Mutant by mutant: a two-helix minibinder against L-rhamnose mutarotase

The target is L-rhamnose mutarotase from Pseudomonadota, an enzyme that interconverts the two ring forms of the sugar L-rhamnose.

Target sequence: MKRFGFSIEVVNDAALEMYKEMHKQVPQEISGDKGALKKIGLQRMSIYLLPNNTLFMQIEANDDFDPLRDFTYALSLHPVVKEWDDKMHGKDNPLLRRSPNNNTELNWLRLEQVYDWSITEIANVS

The binder is a minibinder of 86 residues, with two helices joined by a flexible linker.

Starting binder sequence: NLHYIYWFYRVAARVLRVLQRRLRRLQQQLSQQGQQQQQQQQGGGGGSAAALRRQARELRESLQHLRRLYQQWREEYERRRREAQQ

The structures and the effects on binding described here were all computed by a structure prediction model; they are reasonable estimates, and nothing was measured.

The site on the target combined a helix running from D13 to M22, a stretch from Q25 to E29, a second helical stretch from V80 to K87, and a loop from D92 to L95. It offered greasy or aromatic surface at A14, M18, M22 and W84, ringed by acids such as D13, E17, E21 and E83. In the starting model, the binder's helix 1 met this site with residues between Y4 and R22, and its helix 2 with residues between E58 and R80. Each mutant below was built on the best design up to that point, called the baseline.

The first mutant carried A12G and L19M, both in helix 1. The model suggested that the pair left affinity for the target lower than before, so the baseline stayed as it was. Binder A12 had packed against target M18, and G12 hardly reached it. M19 kept the contacts of L19 with A14 and E17. Elsewhere, W7 lost its hydrogen bond to Q25 and L66 its contact with M18, while F8 gained one with E83. Glycine has no side chain to fill space, which may have contributed, but the two mutations were not separated.

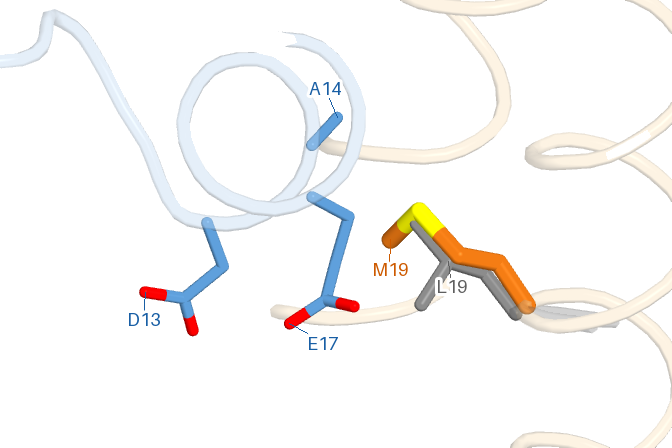
L19M near target residues D13, A14 and E17, with the old side chain in gray, the new one in orange and the target in blue. The close-ups each come from a single predicted structure, whose polar contacts are dashed; the text goes by what most predictions agree on, which may be fewer bonds.

Next came L66F, in helix 2. With this mutation, the binder was expected to bind less tightly, and the baseline was kept. L66 had rested on A14 and M18 of the target, and F66 touched the same two residues. What changed was next door: binder S62 lost its contact with A14. Phenylalanine is bulkier than leucine, so crowding is a possible reason, though the contacts alone do not settle it.

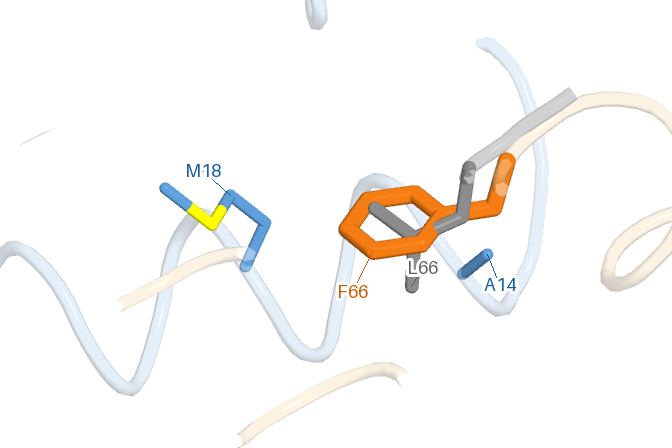
L66F beside target residues A14 and M18.

The third mutant changed R14, in the middle of helix 1, to asparagine. The outcome of R14N was a large predicted loss of binding to the target, and the baseline stood. R14 had packed on target E21 and formed a salt bridge with it, that is, a pairing of opposite charges. For N14 the model gave no dependable placement, so its new contacts cannot be described. Asparagine is neutral and cannot replace that salt bridge, which probably mattered.

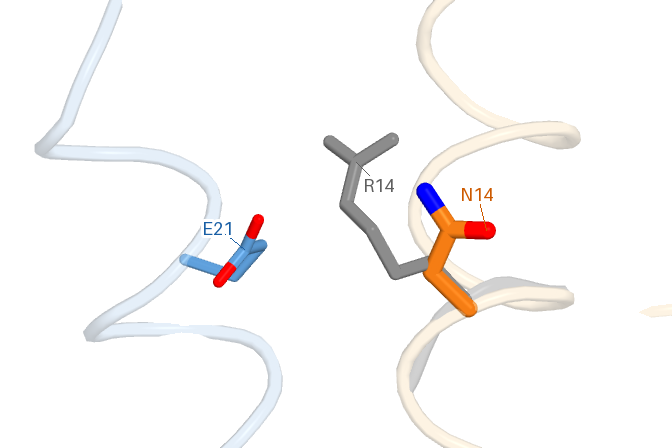
R14N facing target residue E21.

Here L66K and R80P, both in helix 2, were examined together. Binding to the target was predicted to be strongly diminished by them, and the baseline did not change. L66 had covered A14 and M18, while R80 had formed a salt bridge with E83. The mutant's position on the target was too uncertain to read. Lysine brings a charge to a greasy contact and proline tends to break helices, so either mutation could have done the harm.

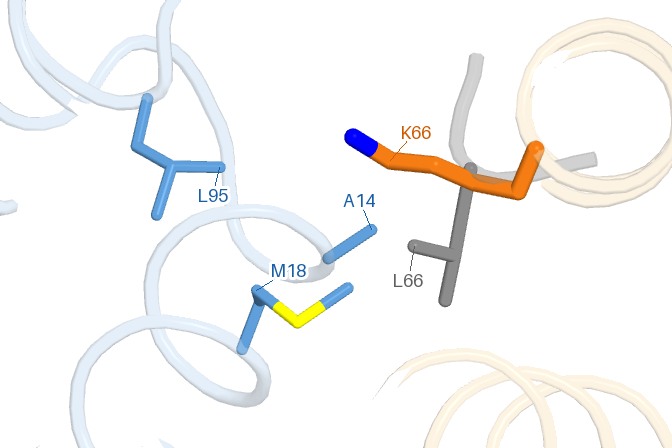
L66K near target residues A14, M18 and L95.

A12G returned in the next mutant, this time with L69F in helix 2. The model suggested that the two left affinity for the target far lower than before, and the baseline remained in place. A12 had packed on M18 and L69 on N93, in the loop of the target. No trustworthy arrangement came out for the mutant, so the contacts do not explain the drop, and the two mutations cannot be told apart.

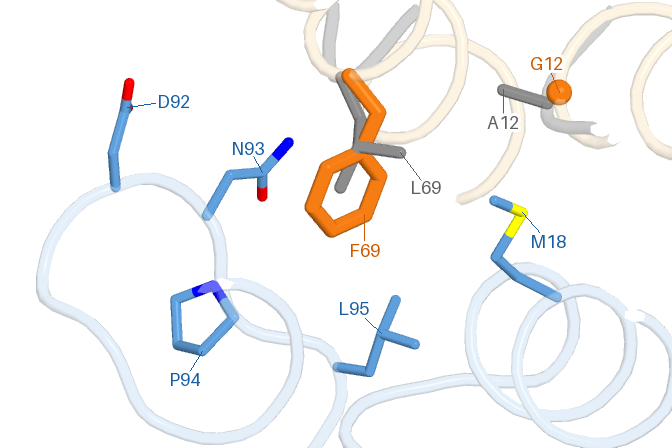
L69F and A12G with target residues M18, D92, N93, P94 and L95.

W7M replaced a tryptophan near the start of helix 1. With it, the binder was expected to bind less tightly, and the baseline was retained. W7 had packed on M22 and Q25 of the target and made a hydrogen bond to Q25. M7 kept only a faint touch on Q25. Methionine is greasy but smaller, and it cannot make the side-chain hydrogen bond that tryptophan can, which fits the loss in this setting.

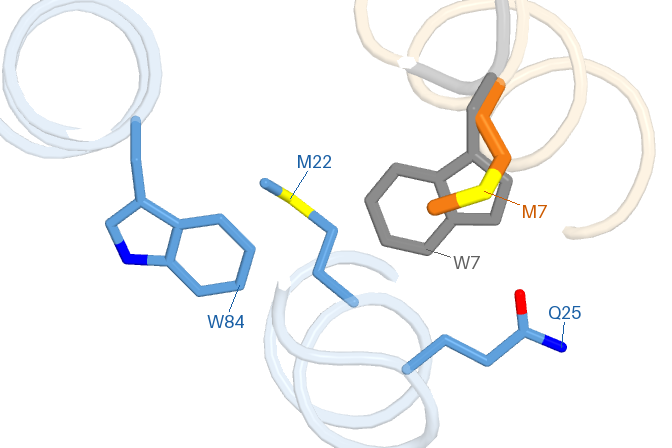
W7M near target residues M22, Q25 and W84.

The next mutant combined N1Y, at the loose front end of the binder, with L69S in helix 2. The outcome of the pair was a predicted loss of binding to the target, so the baseline carried on. N1 had only grazed H78, P79 and V80, whereas Y1 packed on P79 and E83 and hydrogen-bonded to E83. S69 exchanged packing on N93 for a hydrogen bond to it. Meanwhile, Y4 gave up its packing and hydrogen bond on E29 for contacts with E83 and W84, and F8 left W84 for M18. The new contacts of Y1 may have come at the expense of older ones.

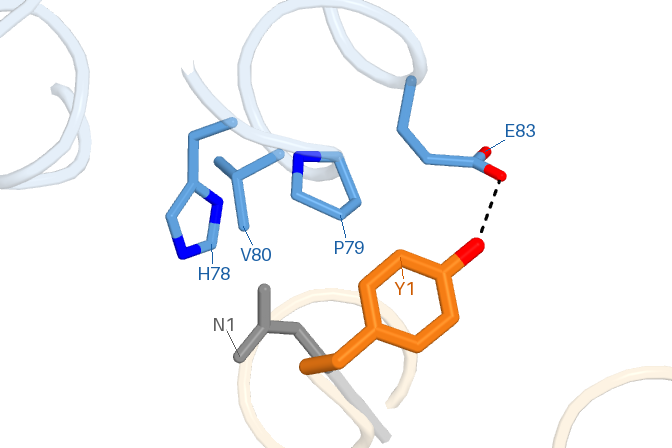
N1Y beside target residues H78, P79, V80 and E83.

Here Y4Q, in helix 1, and L69H, in helix 2, were examined. Binding to the target was predicted to be greatly diminished by them, leaving the baseline unchanged. Y4 had packed on P27, E29 and V80 and hydrogen-bonded to E29; L69 had packed on N93. The model could not settle on a position for the mutant. Glutamine lacks the aromatic ring of tyrosine, which may have counted, but the share of L69H is unknown.

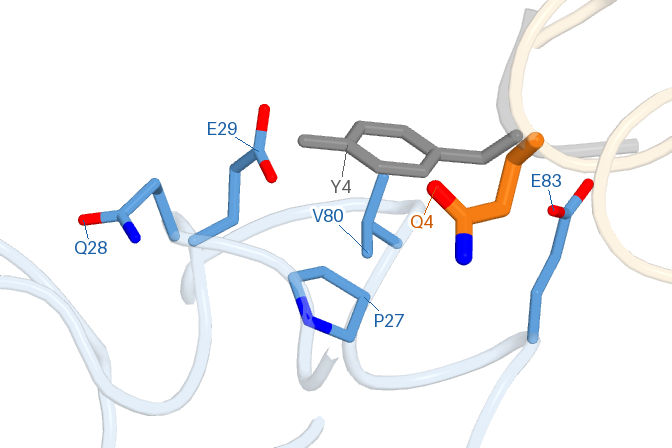
Y4Q near target residues P27, Q28, E29, V80 and E83.

W73F altered the large aromatic residue of helix 2. The model suggested that it left affinity for the target much lower than before, and the baseline held. W73 had packed on M18 and K87, bridging two parts of the target's site. With F73 no reliable binding position emerged. The mutation stood alone, so the predicted drop belongs to it; phenylalanine is still aromatic but smaller, which suggests that size mattered here.

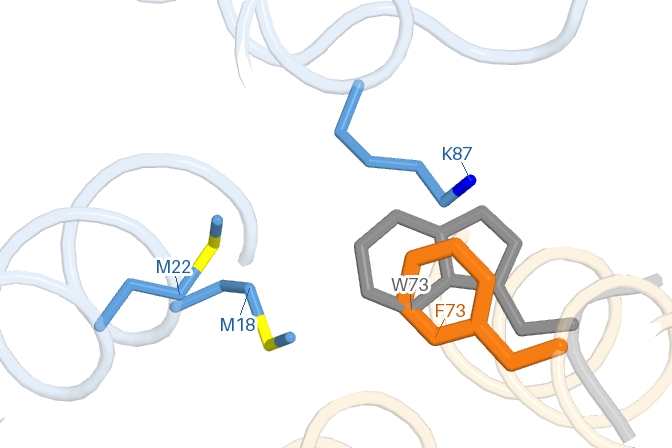
W73F near target residues M18, M22 and K87.

Position 14 came up again with R14E. With this mutation, the binder was expected to bind far less tightly, and the baseline was kept. The salt bridge of R14 with target E21 was again what stood to be lost, and again the mutant gave no clear picture of its contacts. Glutamate carries the same negative charge as E21, so repulsion is a likely reason.

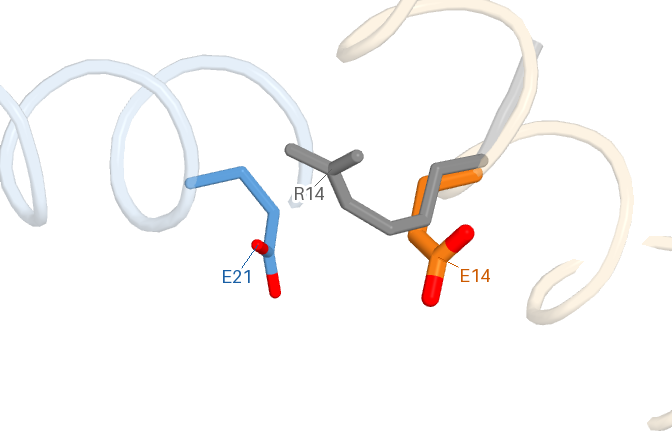
R14E facing target residue E21.

The next mutant changed F8, in helix 1, to tyrosine. The outcome of F8Y was a predicted gain in binding to the target, and this mutant became the new baseline. Y8 packed on M22, W84 and K87 of the target, just as F8 had. Around it, W73 added a contact with M22, W7 lost its hydrogen bond to Q25, and binder E58 no longer lay close to D13, which has the same negative charge. Tyrosine keeps the aromatic ring and adds a polar hydroxyl, which may suit a spot with both greasy and charged neighbors.

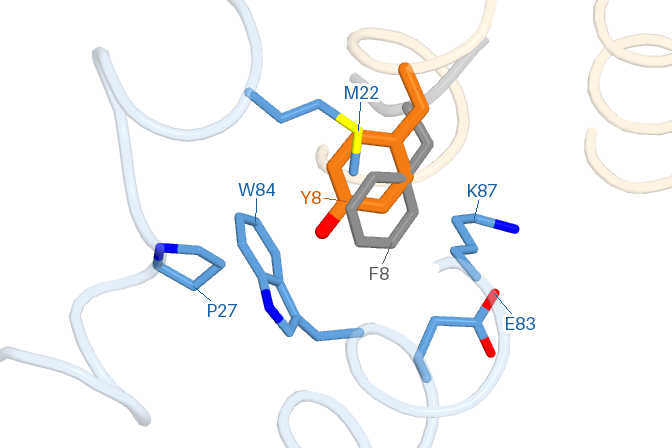
F8Y near target residues M22, P27, E83, W84 and K87.

Built on that design, the next mutant joined V11M in helix 1 with H65F in helix 2. Binding to the target was predicted to be enhanced by the pair, and both mutations were carried forward in a new baseline. M11 kept V11's contacts with M18 and E21 and added M22. H65 had made a hydrogen bond to N12; F65 instead packed on V11, N12, A15, N93 and L95. L69 regained packing on N93, while W7 lost M22, A12 lost M18 and S62 lost N12. Larger greasy side chains probably covered more of the target, though the two contributions were not separated.

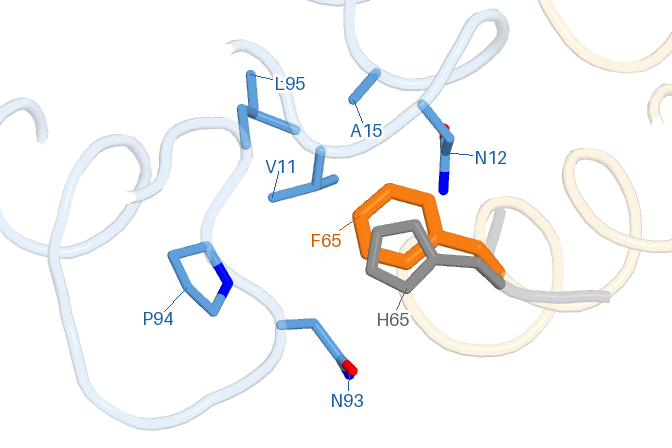
H65F among target residues V11, N12, A15, N93, P94 and L95.

E58R and L69V, both in helix 2, followed. The model suggested that they left affinity for the target higher than before, and the mutant became the baseline. E58 had held no steady contact in the previous model; R58 formed a salt bridge with D13. V69 only brushed N93, where L69 had packed. L19 packed on E17, S62 on N12 and L66 on M18 once more. Arginine's charge is opposite to that of D13, a plausible source of the gain, but L69V came with it.

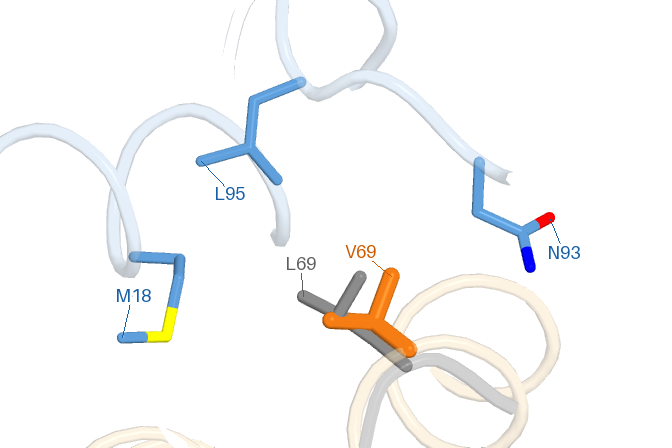
L69V near target residues M18, N93 and L95.

With N1S, at the front end, and V18L, in helix 1, the binder was expected to bind just as tightly, and the baseline was left in place. N1 had lightly touched E29, V80 and E83; S1 made a hydrogen bond to E83 through its own backbone. V18 had no steady contact, and L18 just grazed E17. Both positions lay at the margin of the interface, which may be why so little changed.

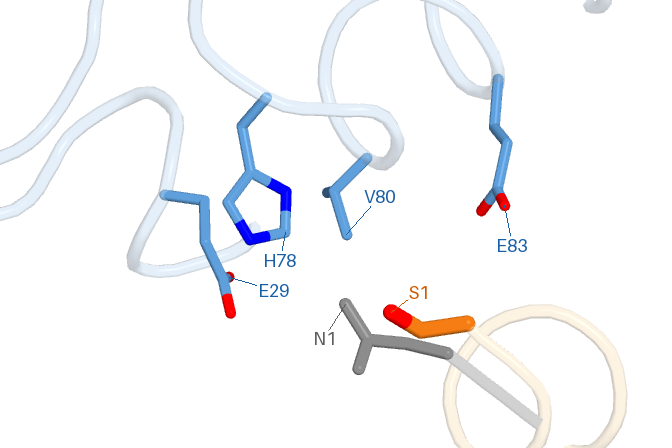
N1S near target residues E29, H78, V80 and E83.

The next mutant paired W7M, in helix 1, with F65H, in helix 2. The outcome was no real predicted change in binding to the target, and the baseline stayed. By now W7 packed only on Q25, and M7 did the same. H65 gave up the broad packing of F65 but packed on N12, hydrogen-bonded to it, and made another hydrogen bond to the backbone of P94. M11 also gained Q25, and S62 a hydrogen bond to the backbone of A14. These polar contacts may have made up for the lost packing.

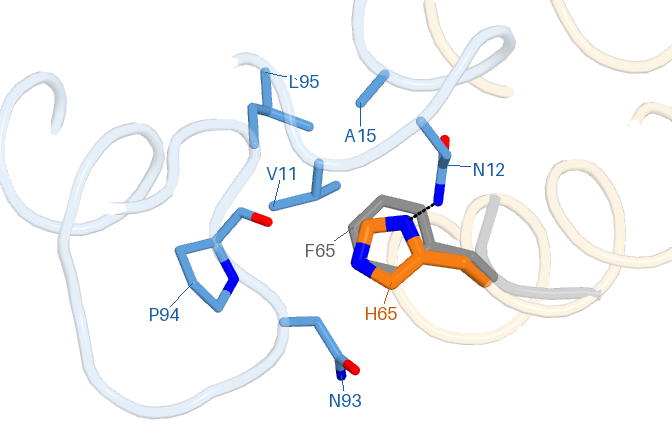
F65H among target residues V11, N12, A15, N93, P94 and L95.

Here S62H and F65Q, near each other in helix 2, were examined. Binding to the target was predicted to be severely diminished by them, and the baseline did not move. S62 had packed on N12 and A14; H62 packed on N12 and D13. Q65 kept only a hydrogen bond to N12 in place of F65's wide contact. The salt bridge between R58 and D13 also vanished, though V69 gained packing on N93. Loss of greasy surface at position 65 is a likely factor, with S62H not excluded.

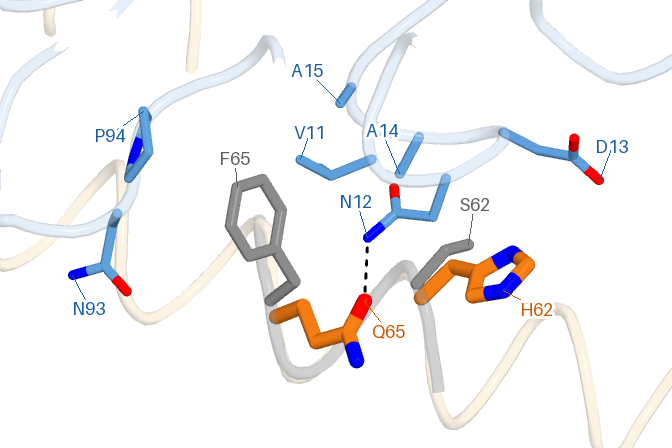
F65Q and S62H among target residues V11, N12, D13, A14, A15, N93 and P94.

Y8N and L19V, both in helix 1, made up the next mutant. The model suggested that they left affinity for the target far lower than before, so the baseline persisted. Y8 had packed on M22, W84 and K87, and N8 kept only K87. L19 had packed on A14 and E17, and V19 held nothing steadily. Y4 lost E29 altogether, while R22 gained a salt bridge with E17. Both new side chains are smaller, which probably cost packing; their shares are unknown.

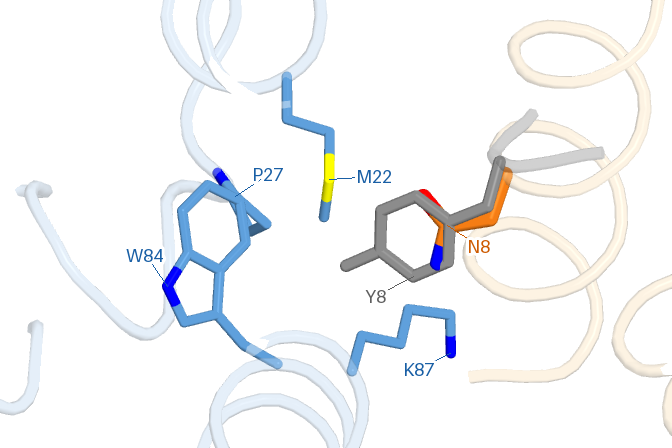
Y8N near target residues M22, P27, W84 and K87.

The last mutant combined L19F, in helix 1, with F65L, in helix 2. With these mutations, the binder was expected to bind less tightly, and the baseline was kept. F19 held A14 and E17 and added D13, but L65 kept only V11 and N93 of the five residues F65 had touched. Y8 lost W84, V15 lost E21, and R14 lost its salt bridge with E21, while R68 gained a hydrogen bond to N93. Leucine is smaller than phenylalanine and not aromatic, which may explain part of the drop.

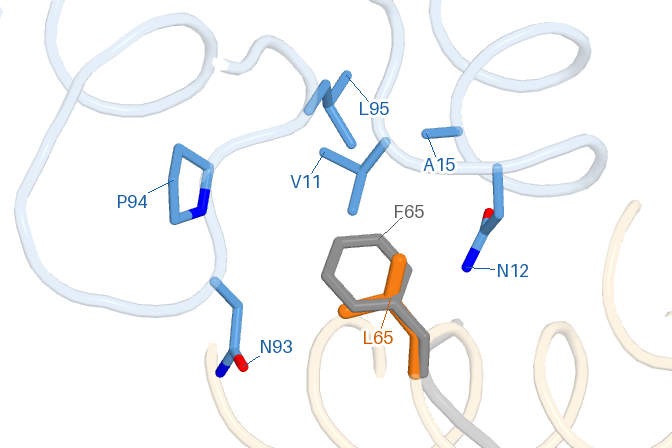
F65L among target residues V11, N12, A15, N93, P94 and L95.

The overall best was therefore the mutant that introduced E58R and L69V, which also carried F8Y, V11M and H65F. It was predicted to bind far better than the starting design, and the model was confident of its interface.

Final binder sequence: NLHYIYWYYRMAARVLRVLQRRLRRLQQQLSQQGQQQQQQQQGGGGGSAAALRRQARRLRESLQFLRRVYQQWREEYERRRREAQQ

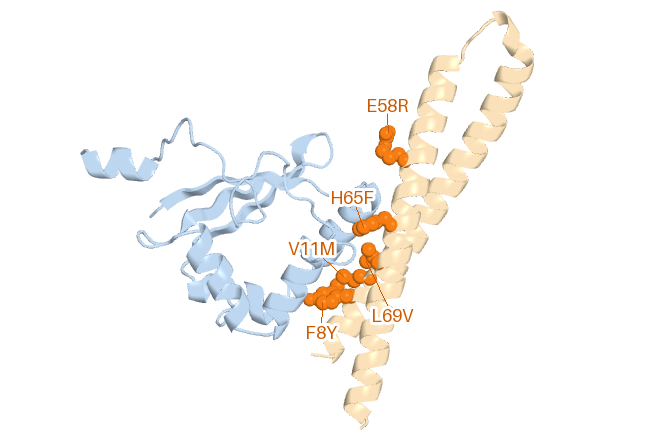
The whole final complex, with the target in pale blue, the binder in pale orange, and the side chains that differ from the start as orange spheres.

Taken together, the predictions favor a binder that lays greasy and aromatic side chains over the middle of this site and sets positive charges against its acids. In helix 1, position 8 favored an aromatic residue over M22, W84 and K87, with tyrosine ahead of phenylalanine; asparagine did badly, though alongside L19V. Position 14 called for arginine facing E21, since neither a neutral nor a negative replacement was tolerated. Methionine at 11 and leucine at 19 suited the surface around M18 and E17, but both were tested only in company. W7 mattered in the starting design, yet methionine seemed acceptable once W7 touched only Q25 and F65H was present.

In helix 2, W73 was best left as tryptophan over M18, M22 and K87, and L66 as leucine over A14 and M18. Position 65 favored phenylalanine across N12, A15 and the N93 to L95 loop. Histidine came out level in one pairing, while glutamine and leucine appeared in weaker mutants. Arginine at 58, facing D13, appeared in the final design with valine at 69, so their credit is shared.

The things to avoid, on these predictions, are negative charge facing E21, a smaller ring in place of W73, and probably the loss of broad packing at positions 8 and 65. Glycine at 12, glutamine at 4 and proline at 80 appeared only in weaker mutants, always with a second mutation, so the case against each is suggestive rather than settled. Extra contacts at the front end, at position 1, brought no predicted gain. New contacts at the rim seem worth having only when the central ones stay in place.